A nanobody against bis(5'-nucleosyl)-tetraphosphatase

The surface this binder covers is a patch of strands and loops, where aromatic rings and histidines mingle with threonines and charged side chains. It belongs to our target, the asymmetrical bis(5'-nucleosyl)-tetraphosphatase. Every structure here is computed, and every verdict on binding comes from a prediction rather than a measurement.

Target sequence: MRRERSAGAVVFNPKIKKYLLLHYPTGHWDFPKGHVEKGEKDVEAAKREIFEETGLEIEILFGFNEIIKYHFKEHGMLIEKKVVYFLGITEKEEVRLSYEHDGYAWLSYEDALNRITYDLSKKVLMKAHLFLQNLGYSS

Starting nanobody: EVQLVESGGGLVQAGGSLRLFCAASGFTIGDFDVAWLRQAPGKRREWVALILTDGSAYYADSVKDRFTISRDNAKNTVSLQMNSLKPEDTAIYFCARLVGGDVLLWGQGTQVTVSS

Backbone model:
């Protein structure tokens, strides 16, 4: 089995009560994420990738992580692609988008839920939203 | 071998149509999301269209209502029907295989040239 590993975060701004989504060069809307490098912890990779892609420094909220796994075969080899999503907050709105992305949006929960391209990522957003409500952040 | 091969490119007059094909070898194309991207001379590669495994399709604003992405699982292909072509559509067109939004495989590209 061949394995690939990425980490990212649901990014929430409590001052404006909005979530950050990026538009990827392949035409989809999703959370910021990137590959975990050799020897790097998942949380470190998430913070690094978000800073590299957006210029944002986020505070990770402990107790939340969601894992998406994709499985597929290629010439009889099973391949597992895994993405770990943390939940982070920032009070900064200014995004310095890397040239690799062609768009971003700060969106309310409902607008973000509708904008996300992949159903599995919508489920991550729903769980993050509930987590934030349980911590006393307003939707 | 695992590969994507684009075909159907060529020279066409403005206002004309072309159909591009992206043929998969070594895997089942219907198991993956597939994107078409293009690169014009001196420009960065840009997204054109995306088809998900469930058949949902998305388009860049510049090609919406003129281009149609579709999949033929029996032929193991994804195609891009391009209507009402403009000189600005001149580019090398690439297809890409995706998992979770990440490109795992690129095609080699096919040239489309739209003369005014």
């Amino acid at each position: 089995m061949r394995r690939e590993r990425s980490a990212g975060a649901v990014v929430f701004n409590p001052k404006i009560k909005k979530y950050l989504l990026l538009h990827y060069p392949t035409g989809h809307w999703d959370f910021p994420k990137g590959h975990v490098e050799k020897g790097e912890k998942d949380v470190e990779a998430a913070k690094r990738e978000i800073f590299e892609e957006t210029g944002l420094e986020i505070e990770i909220l402990f107790g939340f992580n969601e894992i998406i796994k994709y499985h597929f075969k290629e010439h009889g080899m099973l391949i597992e692609k895994k993405v770990v999503y943390f939940l982070g907050i920032t009070e900064k709105e200014e995004v310095r988008l890397s040239y690799e992305h062609d768009g971003y949006a700060w969106l309310s929960y409902e607008d973000a839920l509708n904008r996300i391209t992949y159903d599995l990522s919508k489920k991550v957003l729903m769980k993050a939203h509930l987590f934030l409500q349980n911590l006393g952040y307003s939707s | 071998e695992v590969q994507l091969v684009e075909s159907g490119g060529g020279l066409v007059q403005a206002g004309g149509s072309l159909r591009l094909f992206c043929a998969a070898s070594g895997f089942t194309i219907g198991d993956f999301d597939v994107a078409w991207l293009r690169q014009a001379p001196g420009k960065r590669r840009e997204w054109v269209a995306l088809i998900l495994t469930d058949g949902s399709a998305y388009y860049a604003d510049s090609v919406k209502d003129r281009f149609t992405i579709s999949r033929d699982n029996a032929k193991n292909t994804v195609s891009l029907q391009m209507n009402s072509l403009k000189p600005e559509d001149t580019a090398i067109y690439f297809c890409a295989r995706l998992v979770g939004g990440d490109v795992l495989l690129w095609g080699q590209g096919t040239q489309v040239t739209v003369s005014s």

Residues are numbered sequentially along each chain, without an antibody numbering scheme. Substitutions are always in the binder, and each candidate is built on and compared with the best design so far, which we call the reference.

Q: If the binder carries V103Q, does its predicted binding get stronger?

A: No, it is predicted to weaken sharply. Val103, in CDR3, only grazes the target's Thr26, yet the glutamine version has no reliable bound structure. So slight a contact does not explain the loss; valine may help shape the loop.

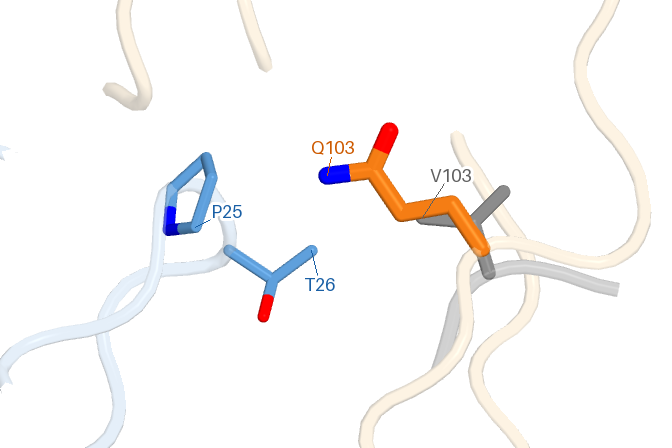
V103Q overlaid on the reference pose near target Pro25 and Thr26, with the old side chain gray, the new one orange and the target's residues blue. Each close-up shows one of several predicted models, with close polar atoms joined by dashes; the text follows the consensus of the predictions, so the two can differ.

Q: If we swap in L52E and G100F, does the binder hold on any differently?

A: Yes, its predicted hold is far weaker, with no dependable placement. Leu52 in CDR2 rests on the target's Thr117 and Tyr118, while Gly100 in CDR3 brushes its His28, Lys33, Tyr70 and Tyr118. Either a charge at a nonpolar contact or a ring in a tight space could be responsible.

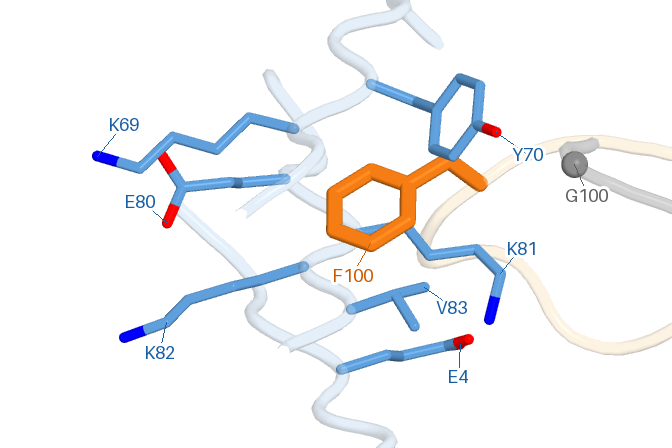
G100F overlaid on the reference pose, with target residues including Tyr70, Lys81 and Val83.

Q: Would you say G100T pushes affinity up or down?

A: Down, in the prediction. Threonine lies against the target's Tyr70 and Tyr118, and its backbone hydrogen-bonds to the target's Lys33. These added contacts do not account for the decline, though a branched side chain may strain a turn that glycine makes easily.

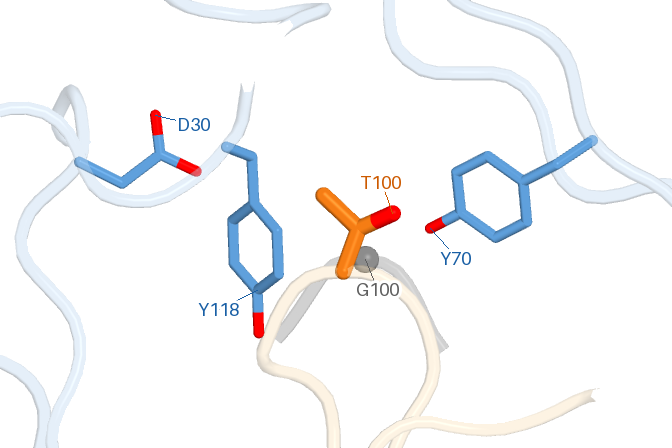
G100T beside target Asp30, Tyr70 and Tyr118.

Q: What effect does D102Y have on affinity?

A: Predicted affinity decreases greatly. Asp102 in CDR3 forms salt bridges with the target's Lys33 and Lys81. Tyrosine has no negative charge to offer them, which probably explains why no convincing complex emerges.

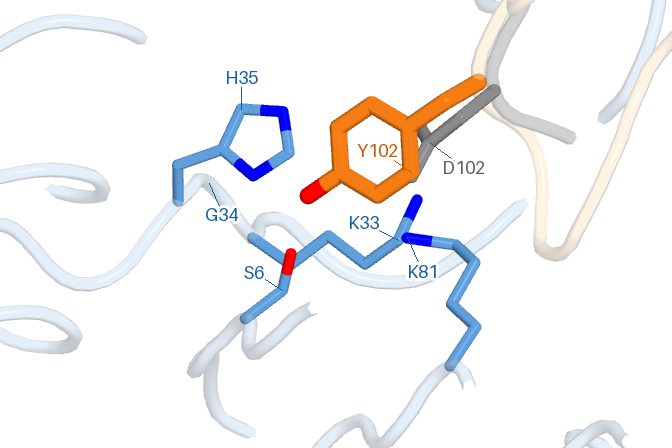
D102Y overlaid on the reference pose near target Lys33, His35 and Lys81.

Q: How does L98V stack up against the reference?

A: Far ahead in predicted binding, so it becomes the reference. Leucine and valine at this CDR3 position both sit against the target's Thr26, leaving the gain unexplained by contacts. The shorter side chain may let the loop settle more comfortably.

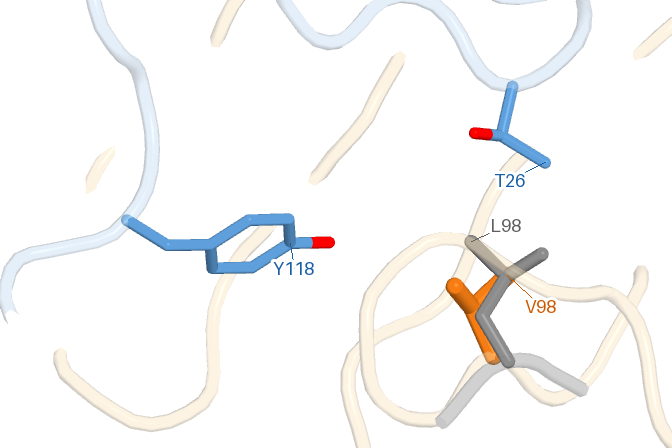
L98V beside target Thr26 and Tyr118.

Q: With L52F and G100E, would the binder bind more strongly?

A: No, it is expected to bind much more weakly, and its position becomes uncertain. A ring replaces the leucine lying on the target's Thr117 and Tyr118, and an acid replaces the glycine near its Tyr70. Both add bulk, but this candidate cannot separate their effects.

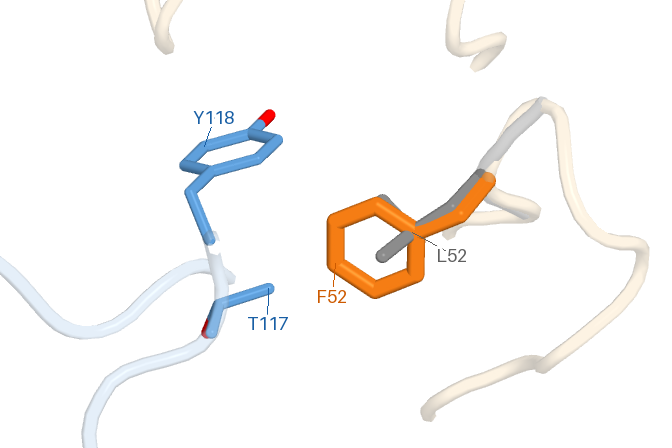
L52F overlaid on the reference pose near target Thr117 and Tyr118.

Q: Does swapping in D102R change the binder's hold?

A: Yes, the modelled hold falls steeply, and no trustworthy arrangement is found. Arginine brings positive charge to where aspartate pairs with the target's Lys33 and Lys81. Together with the tyrosine result, this suggests the lysines need an acidic partner.

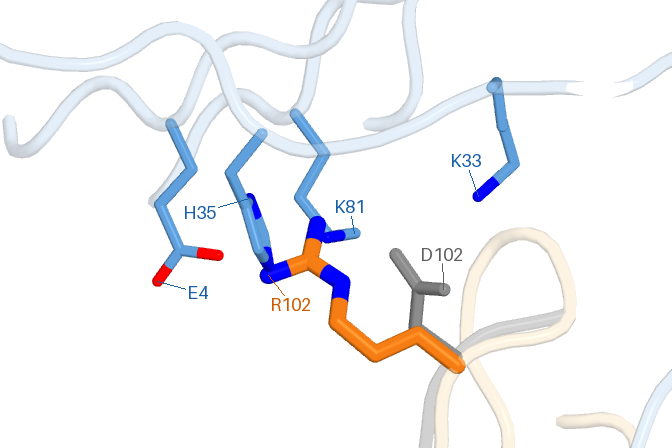
D102R overlaid on the reference pose near target Lys33, His35 and Lys81.

Q: In your opinion, do L50S and R97H send affinity up or down?

A: Far down, by prediction, with no secure docking. Leu50 in CDR2 covers the target's His28, and Arg97 in CDR3 makes a salt bridge with its Glu74. Serine offers less nonpolar surface, and histidine is shorter than arginine and usually uncharged, so either could be costly.

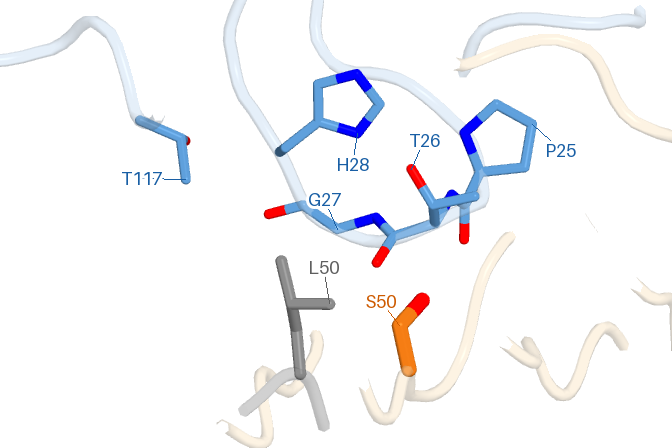
L50S near target Thr26, Gly27, His28 and Thr117.

Q: How would you evaluate the effect of Y58S with V98L?

A: Computed affinity decreases. In CDR2, Tyr58 leans on the target's Thr117, whereas serine only skims its Gly27. Leu98 still meets the target's Thr26, but binder Asp33 stops packing against target Tyr118. Undoing the helpful valine could explain the decline, so the serine's share is unknown.

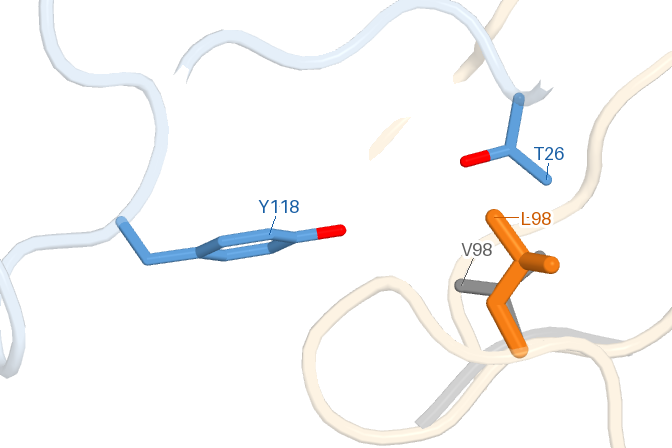
V98L beside target Thr26 and Tyr118.

Q: Where does a candidate with F32L and D33E stand against the reference?

A: Far behind in predicted binding. In CDR1, leucine hardly reaches the target's Phe72, on which Phe32 rests, while Glu33 keeps aspartate's hydrogen bond and packing with the target's Tyr118. Binder Leu50 also slips off target His28. The lost ring contact is a plausible cause, though the longer acid may contribute.

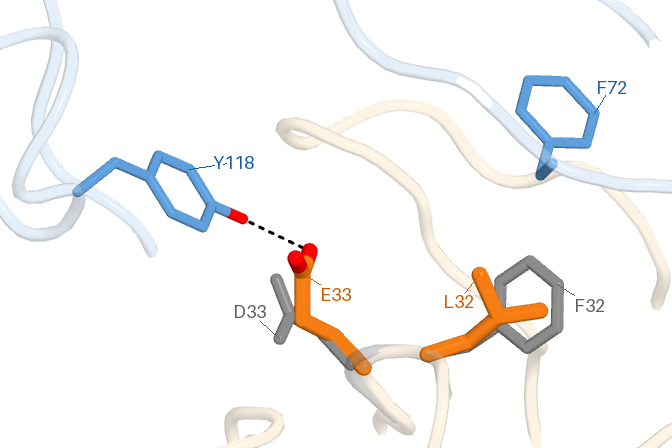
F32L and D33E beside target Phe72 and Tyr118.

Q: If the binder carries L50F and G101F, does binding strengthen?

A: No, predicted binding weakens drastically, leaving no credible complex. Leu50 lies on the target's His28, and Gly101 in CDR3 uses its backbone to hydrogen-bond to the target's Thr26. Either new ring might crowd this stretch of the target.

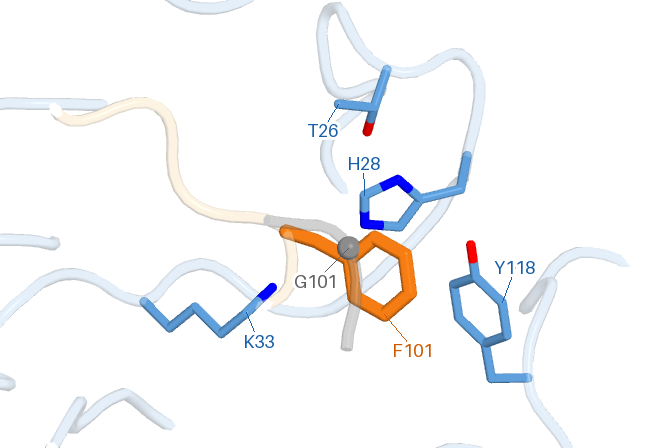
G101F near target Thr26, His28, Lys33 and Tyr118.

Q: If we swap in G101L alone, is the hold any different?

A: Yes, it is predicted to be much weaker, again without a settled placement. Glycine's backbone comes close enough to bond with the target's Thr26, and a bulky, nonpolar side chain seems not to fit there.

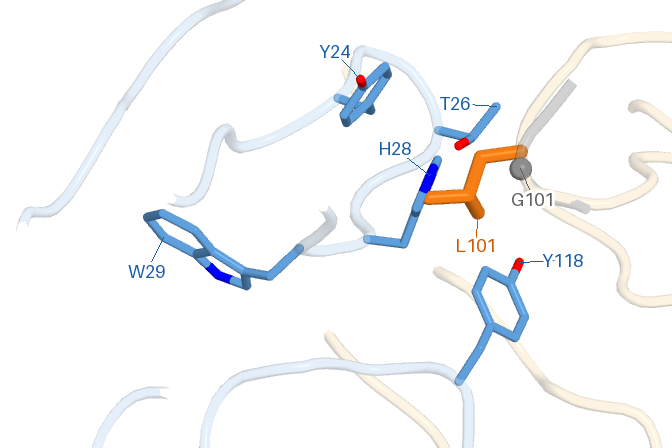
G101L overlaid on the reference pose near target Tyr24, Thr26, His28 and Tyr118.

Q: Which way do you think G100E alone moves affinity?

A: Down, as modelled. Glutamate packs against the target's Tyr70 and Tyr118, and new hydrogen bonds appear elsewhere. However, binder Arg97 loses its salt bridge to target Glu74, and binder Phe32 leaves target Phe72, suggesting a costly shift. The drop is milder than when L52F accompanies it, so that phenylalanine probably adds harm.

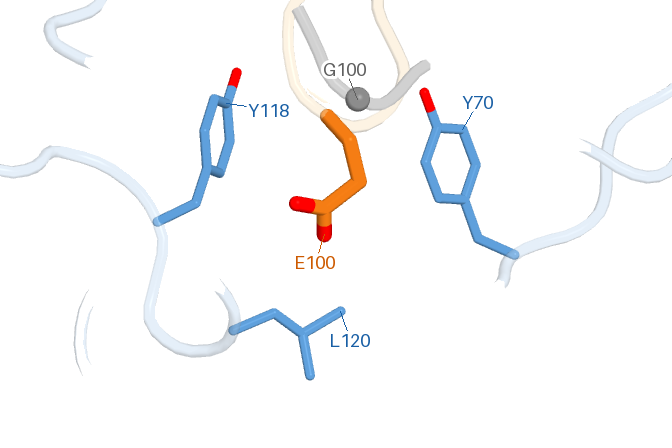
G100E beside target Tyr70, Tyr118 and Leu120.

Q: What does F32Y do to affinity?

A: Predicted affinity decreases. Adding only a hydroxyl costs the ring its steady contact with the target's Phe72. The salt bridges from binder Arg97 to target Glu74 and from binder Asp102 to target Lys33 also disappear. This spot seems to prefer a wholly nonpolar ring.

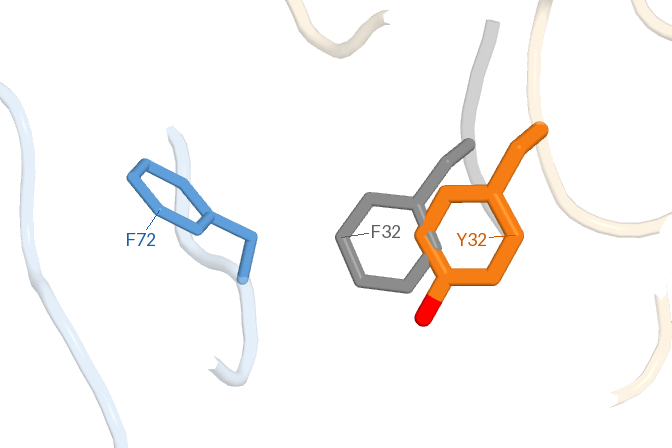
F32Y near target Phe72.

Q: How do L52V and V99L together compare with the reference?

A: Roughly level in predicted binding, so the reference stays. Val52 keeps the target's Tyr118 but loses its Thr117, and Leu99 in CDR3 keeps the target's Tyr70 and Phe72 but loses its Lys81. Binder Gly101 gives up its bond to target Thr26, and binder Asp54 nears the like-charged target Asp119. Modest aliphatic swaps appear tolerated, unless their effects cancel.

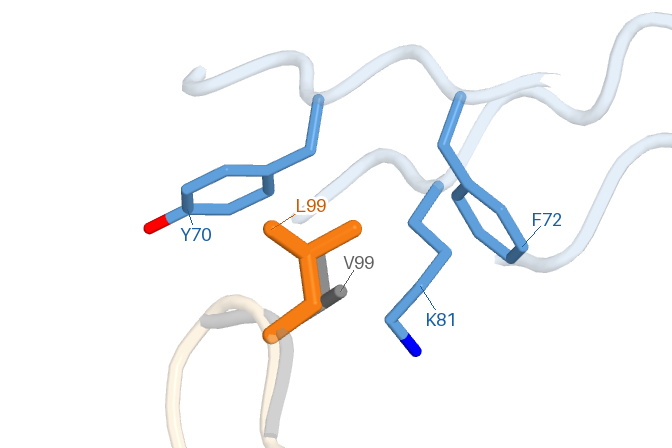
V99L beside target Tyr70, Phe72 and Lys81.

Q: Would G101T make binding stronger?

A: Yes, it is predicted to, and this candidate becomes the reference. In place of glycine's backbone bond to the target's Thr26, threonine nestles against its Tyr24, His28 and Lys33 and hydrogen-bonds to that lysine. Binder Gly100 gains a backbone bond to target Tyr118, although binder Leu52 leaves that ring and binder Asp102 loses its bridge to Lys33. A small polar side chain apparently suits a space that leucine does not.

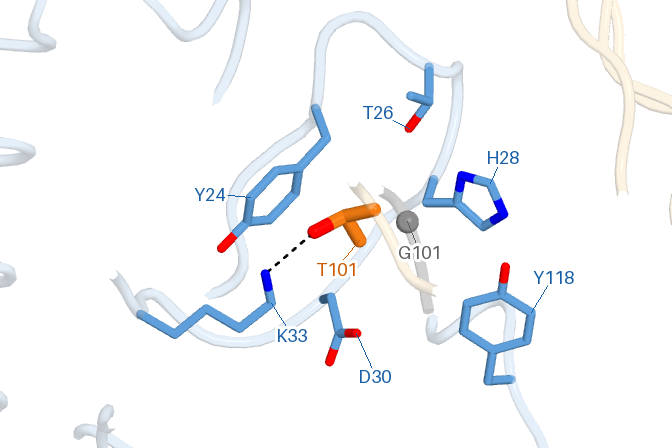
G101T among target Tyr24, Thr26, His28, Asp30, Lys33 and Tyr118.

Q: With V99I and G100A swapped in, does the hold change?

A: Yes, the predicted hold improves, and both substitutions enter the reference. Isoleucine, like valine, lies on the target's Tyr70 and Phe72. Alanine keeps the backbone bond to the target's Tyr118, adds one to its Lys33 and touches its Tyr70. Binder Thr101 gains a backbone bond to Tyr118, and binder Asp102 recovers its bridge to Lys33. A methyl group may fit where threonine and glutamate are too large, but the credit belongs to the pair.

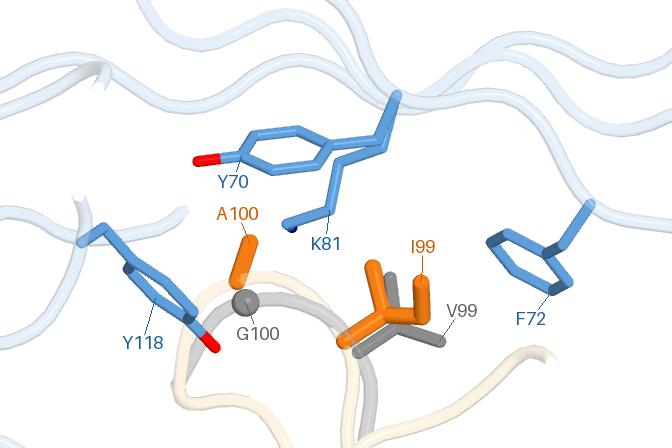
V99I and G100A beside target Tyr70, Phe72, Lys81 and Tyr118.

Q: Do you expect I99P and L104Y to push affinity up or down?

A: Far down, the prediction says, with no reliable bound structure. Ile99 contacts the target's Tyr70 and Phe72, and Leu104 in CDR3 also rests on Phe72. Proline constrains the backbone and tyrosine adds bulk, so either might disrupt this nonpolar cluster.

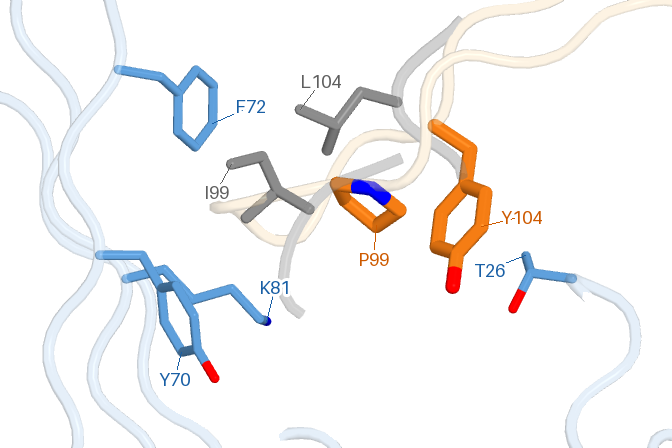
I99P and L104Y overlaid on the reference pose near target Thr26, Tyr70, Phe72 and Lys81.

The best design overall carries L98V, V99I, G100A and G101T, all in CDR3. Its interface is modelled with confidence, and its predicted binding is far better than the starting nanobody's.

Final sequence: EVQLVESGGGLVQAGGSLRLFCAASGFTIGDFDVAWLRQAPGKRREWVALILTDGSAYYADSVKDRFTISRDNAKNTVSLQMNSLKPEDTAIYFCARVIATDVLLWGQGTQVTVSS

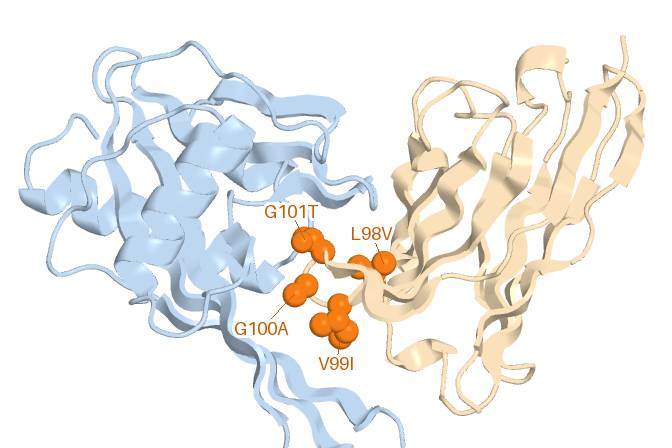
The whole final complex, with the target pale blue, the binder pale orange and the side chains that differ from the start as orange spheres.

What does this target want from a binder? The predictions favor nonpolar cover for its Tyr70 and Phe72, supplied by binder Phe32, Ile99 and Leu104. They favor complementary charges beside that cover, with binder Asp102 facing target Lys33 and Lys81, and binder Arg97 facing target Glu74. In the middle of CDR3 they favor compact side chains: valine at 98 against target Thr26, alanine at 100 (tested only with Ile99), and threonine at 101 to hydrogen-bond with target Lys33.

The modelled interface also rests on binder Asp33 bonding to target His28 and Tyr118, Leu50 covering His28, and Leu52 and Tyr58 meeting Thr117, though none of these is varied alone. Framework residues Trp47, against the target's His23, Thr26 and Gly27, and Arg44, against its Tyr99, go untested.

The predictions argue against bulky side chains at binder positions 100 and 101, removing or reversing the charge at 102, tyrosine at 32 and glutamine at 103. They also caution against judging by new contacts alone, since a substitution can add some locally while the interface as a whole fares worse.